# Binding a Restriction Endonuclease with a Minibinder

The surface covered by this minibinder lies on an alphaproteobacterial restriction endonuclease, possibly one domain of it. It consists mostly of loops, bordered by short stretches of helix and strand.

Target sequence: MLNGDTVTRDALADLIRGAVDDTVKQQWPRRAQEPPISSKIAAMLEARLDGFSINGYKVSIVAQDFPDRGPGSWENKSGADLYIGIRVDSLPKLAPPISKGLLIQAKKERVVTHSRADGPPARSKASVDVVDQCEKMVKRSDKGSFVWIYGAAGARAVPASEVIEQAPVPPAFLASRNVAEQFRDVLDCFSGDTTLVADGIFDDDAALGAYLEEIAVRRGVTIDLAPARG

Starting binder: MTERQKMIKVLKKAINGMENDDYENLSKKVKKLIDEFDFVIDADLIKTKKGNKIFMVFKDGDSYEYDLKDLKKFLRYLEKEDKKEKKKQ

Predicted starting complex, target first:
Amino acid sequence: MLNGDTVTRDALADLIRGAVDDTVKQQWPRRAQEPPISSKIAAMLEARLDGFSINGYKVSIVAQDFPDRGPGSWENKSGADLYIGIRVDSLPKLAPPISKGLLIQAKKERVVTHSRADGPPARSKASVDVVDQCEKMVKRSDKGSFVWIYGAAGARAVPASEVIEQAPVPPAFLASRNVAEQFRDVLDCFSGDTTLVADGIFDDDAALGAYLEEIAVRRGVTIDLAPARG
Amino acid sequence: MTERQKMIKVLKKAINGMENDDYENLSKKVKKLIDEFDFVIDADLIKTKKGNKIFMVFKDGDSYEYDLKDLKKFLRYLEKEDKKEKKKQ
């Protein structure tokens, strides 16, 4: 994508990372859960990037968020709680725009303080099965599916296929990339999935909403990079 | 010491205890290492009909049950990544 324009690639990747990491850092002291953080990431991407100019390009954002629908929620079907689409119409115009999608399951790092004066820690019944969520995402897309780990320093990405392959190694101990590294890989065509797209999702929030319903993902944002007019 | 190196130390103690059937001391040794490190919330020995497992809860809220085969897979992964990091330095 971008006809080898690494300057524009890096600028866009850094803008995306900035919006993601700043949102995660702002919400971390408030002990927000993963779903509100993911919704605020989509809103922050829109607030910072929509209409932004990069090297003769203009960024456009479409965003959609649906309320939780109770038992049998969309996340239980898809394994993902966030969709990100990216479309690039490159300069010079030598080919049609290239579009890719990403499916993301977010996980929050916890900081736990434990006092020995309180005695040994109670055994917990942790019920979250990140491997099952990754298997659901990979059924739809192997190349486009990720776990995002939210921490005090921001977000980092691990491929869903790696979470599955290396199980039972926890995702926190797997090799990861920051969001800028992830999006540089997407823009270099090493990551992301050209089949995780649909007509109109980069131009129309109703079209994005219909697609999110089809793939059973509650939240989505699309990022369109196109030549600026005149 | 990195979190990866700390976890390698925990895994080596757990594997050694399970291989030597030293289950009473295993719980104490693992809990002592957990108290030295802040990345694991809880760990305990679980006795099952098919053998013993170590139950661990990590700071991301996930929990895992590890038999000896799982512990060795985890250790091999971490040692491989640690070796890669040292080559880059």

The binder has 89 residues, and every residue numbered above 100 here belongs to the target. All structures and binding changes are computed, not measured. Each trial alters the baseline, the best design so far.

## Trial 1: F74R

F74R seems to hurt predicted binding severely. Phe74, in the binder's third helix, rests against the target's Val169, Pro170 and Phe173. With arginine there, no reliable complex emerges, probably because these nonpolar groups cannot compensate for burying a charge. The baseline stands.

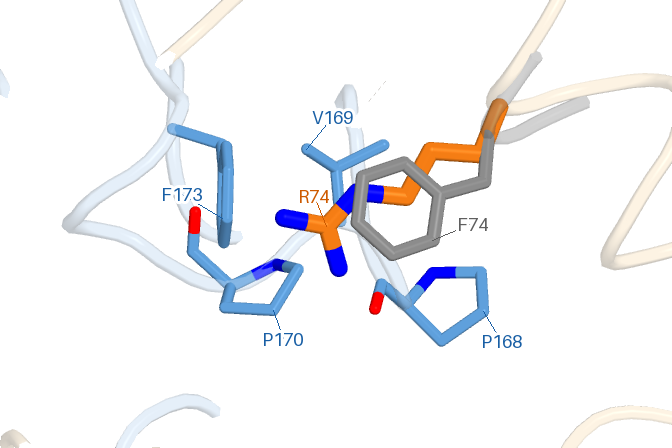
F74R laid onto the earlier pose near Val169, Pro170 and Phe173, with the old side chain gray, the new orange and the target blue. Throughout, dashed lines are the polar contacts of just the one model drawn; the text follows the consensus of the predictions, so the two can differ.

## Trial 2: D62Q/F74W

With D62Q/F74W applied, predicted binding is greatly reduced, and the pair is dropped. The binder again has no dependable placement. Glutamine cannot reproduce the salt bridge from Asp62, in the third strand, to Lys107, while tryptophan may be too bulky for the Phe74 site. Either could be responsible.

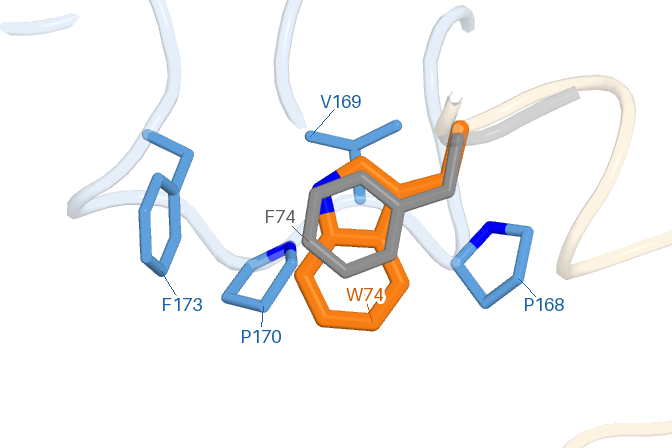
F74W laid onto the earlier pose beside Val169, Pro170 and Phe173.

## Trial 3: Y64F

The modelled interface after Y64F is plausibly more stable. Tyr64, in the third strand, contacts Pro168 and Pro170; phenylalanine keeps both and adds Val131 and Pro171. Removing the hydroxyl probably lets the ring settle into nonpolar surroundings. Elsewhere, Ile46 meets Arg123 and Lys59 pairs with Glu109. This becomes the baseline.

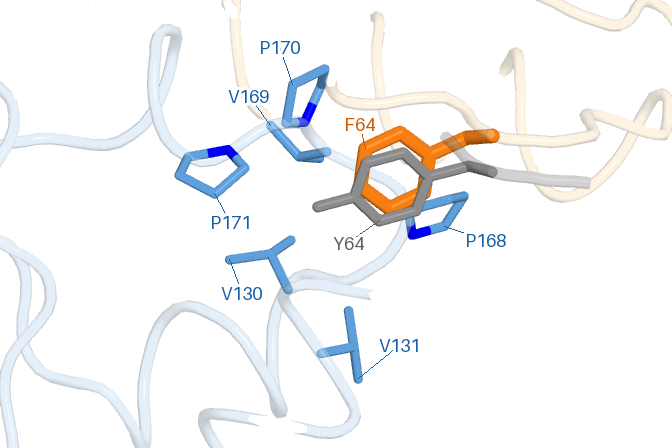
Y64F among Val131, Pro168, Pro170 and Pro171.

## Trial 4: D62G

D62G weakens predicted binding and is discarded. Asp62 pairs with Lys107 and lies against Val130 and Pro171, whereas glycine makes no lasting contact. The Lys59 salt bridge also disappears. Lost side-chain contact is a likely cause, and glycine may loosen the strand too.

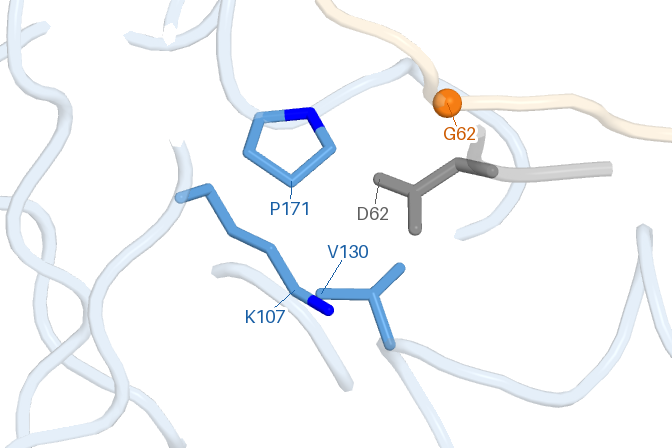
D62G beside Lys107, Val130 and Pro171.

## Trial 5: E3L/D44E

E3L/D44E seems not to matter for predicted binding. In the first helix, leucine packs against Phe173, which Glu3 only grazes. In the first strand, lengthening Asp44 to glutamate forfeits its salt bridge to Arg123. Gain and loss may cancel, and the baseline stays.

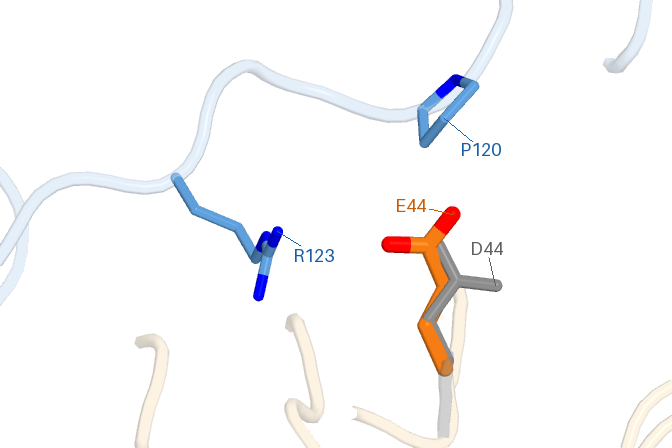
D44E near Pro120 and Arg123.

## Trial 6: D44Y/F55H

With D44Y/F55H applied, binding is presumably maintained in the model. Tyr44 trades the Arg123 salt bridge for hydrogen bonds to His114 and the Gly119 backbone, plus packing against Gly119 and Pro120. In the second strand, His55 keeps phenylalanine's contact with Arg123 and adds Pro121. The region appears adaptable, but neither substitution is retained.

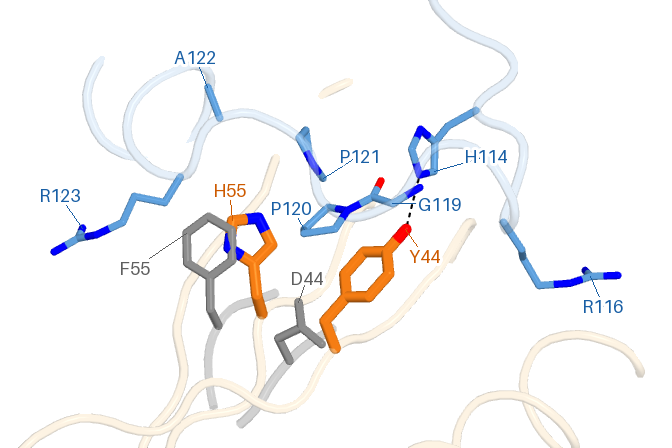
D44Y/F55H with His114, Gly119, Pro120, Pro121 and Arg123.

## Trial 7: I46M/K73N

The modelled interface after I46M/K73N is plausibly less stable. Ile46, in the first strand, touches Arg123, while Lys73, in the third helix, donates hydrogen bonds to the backbone of Glu165 and Ala167. Neither replacement holds a contact, and asparagine is probably too short to reach those carbonyls. The pair is set aside with the blame undivided.

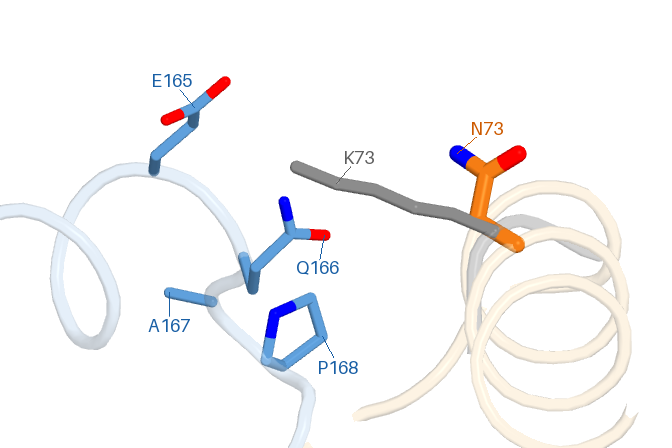
K73N beside Glu165, Gln166 and Ala167.

## Trial 8: D42E/F64V

D42E/F64V sharply weakens predicted binding and is rejected. Asp42, in the first strand, lies against Pro120 and Pro121; glutamate merely brushes Arg116. Val64 touches Ser127 but abandons Val131 and the three prolines, and Asp62 loses its salt bridge. Valine probably cannot fill the ring's space, although D42E may contribute.

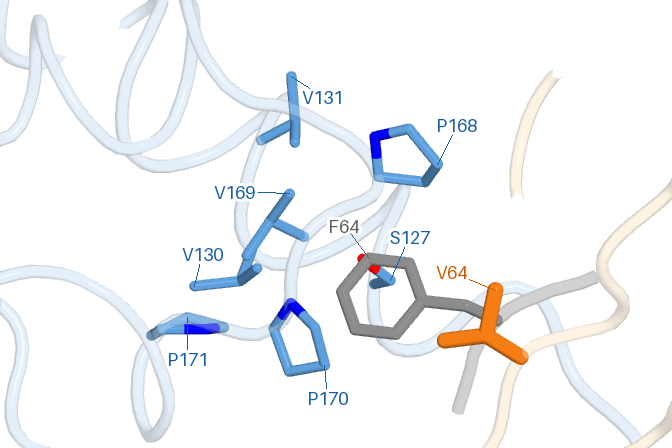
F64V with Ser127, Val131, Pro168, Pro170 and Pro171.

## Trial 9: Y77E/L78E

Y77E/L78E seems to hurt predicted binding badly. In the third helix, Tyr77 covers Gln166, Val169 and Leu174 and hydrogen-bonds to the Ala175 backbone, while Leu78 meets Phe173. The variant finds no credible binding position, presumably because two carboxylates suit this greasy patch poorly. The baseline is unchanged.

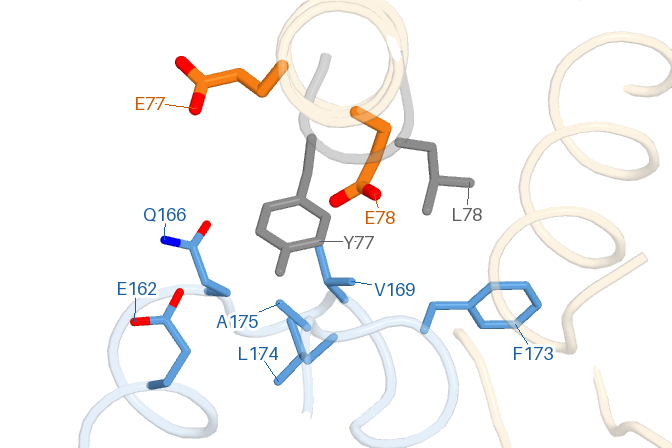
Y77E/L78E laid onto the earlier pose near Val169, Phe173, Leu174 and Ala175.

## Trial 10: F55Y/K59N

With F55Y/K59N applied, predicted binding is enhanced. Tyr55 contacts Arg123 much as phenylalanine does. In a binder loop, Asn59 exchanges lysine's salt bridge to Glu109 for side-chain and main-chain hydrogen bonds to the Arg110 backbone. These may fix the loop more precisely than a flexible lysine, though neither substitution is tested alone. Both enter the baseline.

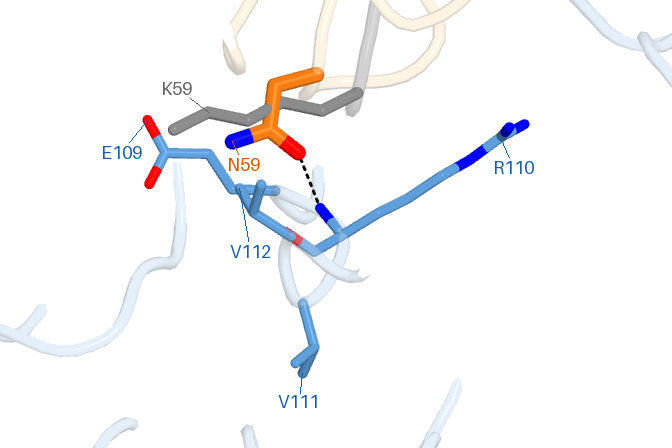
K59N beside Glu109 and Arg110.

## Trial 11: Y55F/D62E

The modelled interface after Y55F/D62E is plausibly less stable. The restored Phe55 only skims Arg123. Glu62 preserves the Lys107 salt bridge and the Val130 contact but loses Pro171. Looser packing at either position could explain the decline, so Tyr55 and Asp62 remain.

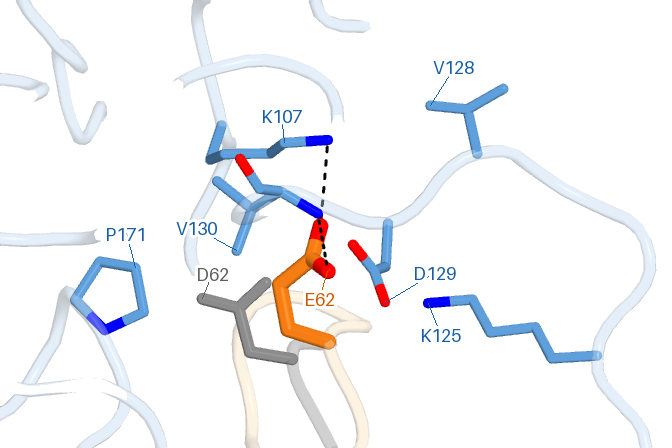
D62E with Lys107, Val130 and Pro171.

## Trial 12: E3V/F58M

E3V/F58M greatly weakens predicted binding and is not kept. Val3 gains contact with Phe173, much as leucine does in trial 5. In the second strand, Phe58 spans Pro170 and Phe173, but methionine reaches only Pro170. The Asp35 salt bridge to Arg116 and the Asn59 main-chain bond also vanish. Losing the aromatic ring is the likelier cause, though unproven.

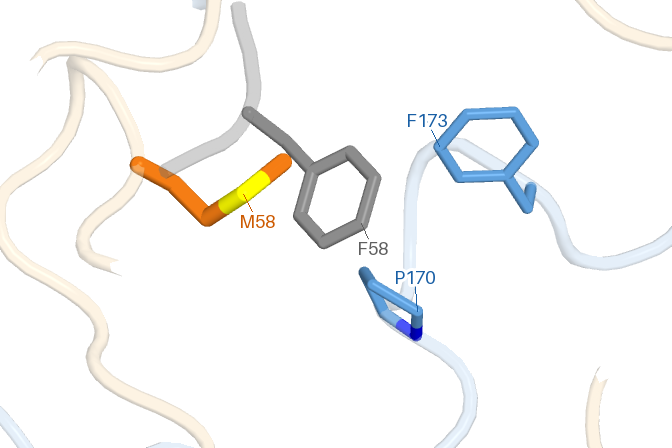
F58M beside Pro170 and Phe173.

## Trial 13: V40N/S63E

V40N/S63E seems to help predicted binding. Val40, in a loop, has no persistent contact; asparagine hydrogen-bonds to the backbone of Arg110 and Val112 and packs against Val111 and Val112. The main chains of neighbouring Phe39 and Ile41 gain bonds to His114, and Lys31 bonds to the Ser115 backbone. In the third strand, Glu63, like serine, touches the target only lightly. The new network suggests Asn40 matters more, but the two join the baseline together.

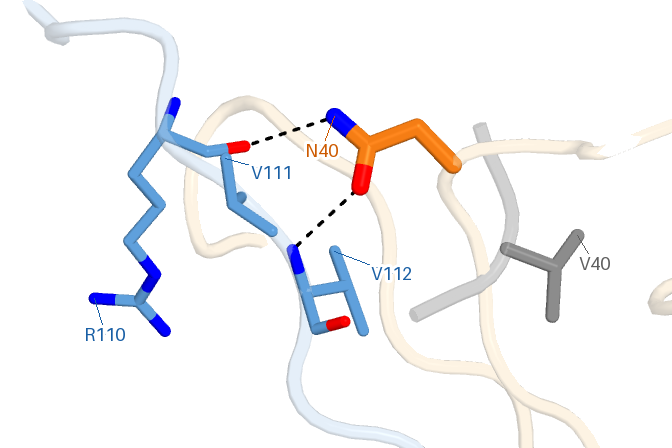
V40N beside Arg110, Val111 and Val112, with the old binder laid onto the new pose.

## Trial 14: E65S/L78M

With E65S/L78M applied, binding is presumably reduced in the model. Serine removes the salt bridge from Glu65, in the third strand, to Arg123, while Met78 still meets Phe173. Asn40 also loses its hold on Arg110 and Val111. The missing charge pair is a plausible cause, though not isolated, and the baseline holds.

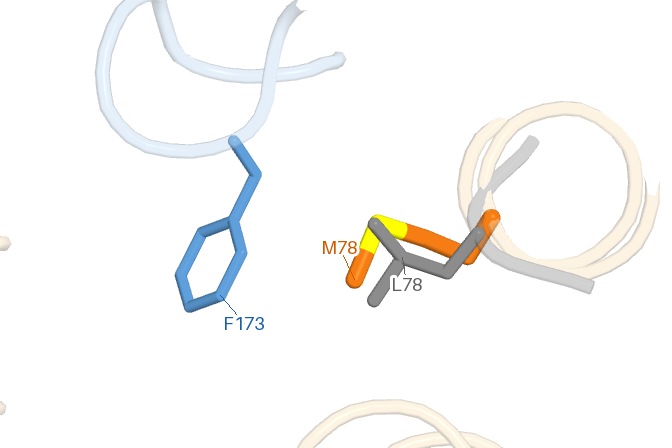
L78M beside Phe173.

## Trial 15: D62Y/E65D

The modelled interface after D62Y/E65D is plausibly as stable as before. Asp65 preserves the Arg123 salt bridge. Tyr62 gives up Lys107 but keeps Val130 and Pro171 and adds Pro168 and Pro170, suggesting that wider packing can offset the lost charge pair. The baseline is retained.

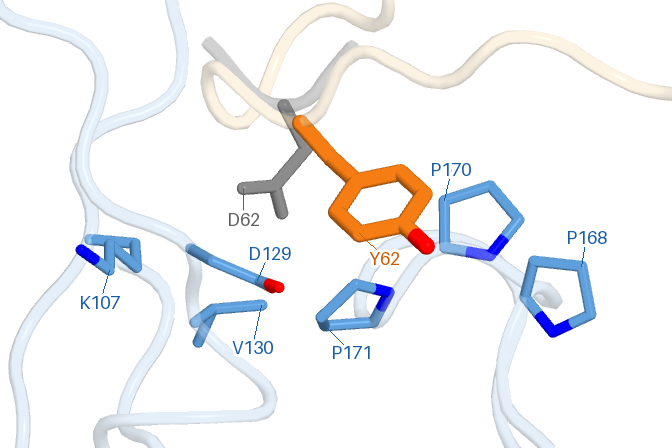
D62Y with Lys107, Val130, Pro168, Pro170 and Pro171.

## What the target wants

The best design comes from trial 13 and carries V40N/F55Y/K59N/S63E/Y64F. Its predicted binding is far better than the starting binder's, and its interface is modelled with confidence.

Final binder: MTERQKMIKVLKKAINGMENDDYENLSKKVKKLIDEFDFNIDADLIKTKKGNKIYMVFNDGDEFEYDLKDLKKFLRYLEKEDKKEKKKQ

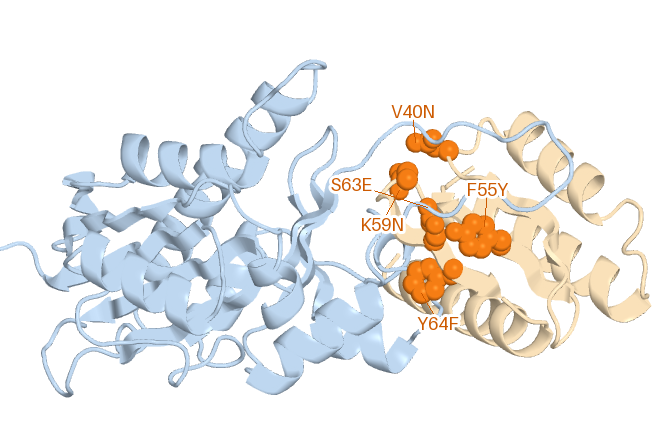
The final complex, with the target pale blue, the binder pale orange and side chains that differ from the start as orange spheres.

The predictions favor a nonpolar core over the target's stretch from Pro168 to Leu174, built from the binder's Phe58, Phe64, Phe74, Tyr77 and Leu78. Position 64 does better with phenylalanine than with tyrosine. Variants that put charge into this core, or replace its rings with valine or methionine, fare much worse, although most carry a second substitution.

Around the core, the predictions favor polar side chains that reach exposed target backbone: Asn40 and Asn59 along Arg110 to Val112, and the long Lys73 at Glu165 and Ala167. Arg123 appears best served by an acidic residue at binder position 65, with Tyr55 alongside. Position 62 suits aspartate, or possibly tyrosine, but glycine is best avoided. Positions 3 and 44 appear more tolerant, and extra contacts there bring no predicted gain in the combinations tried.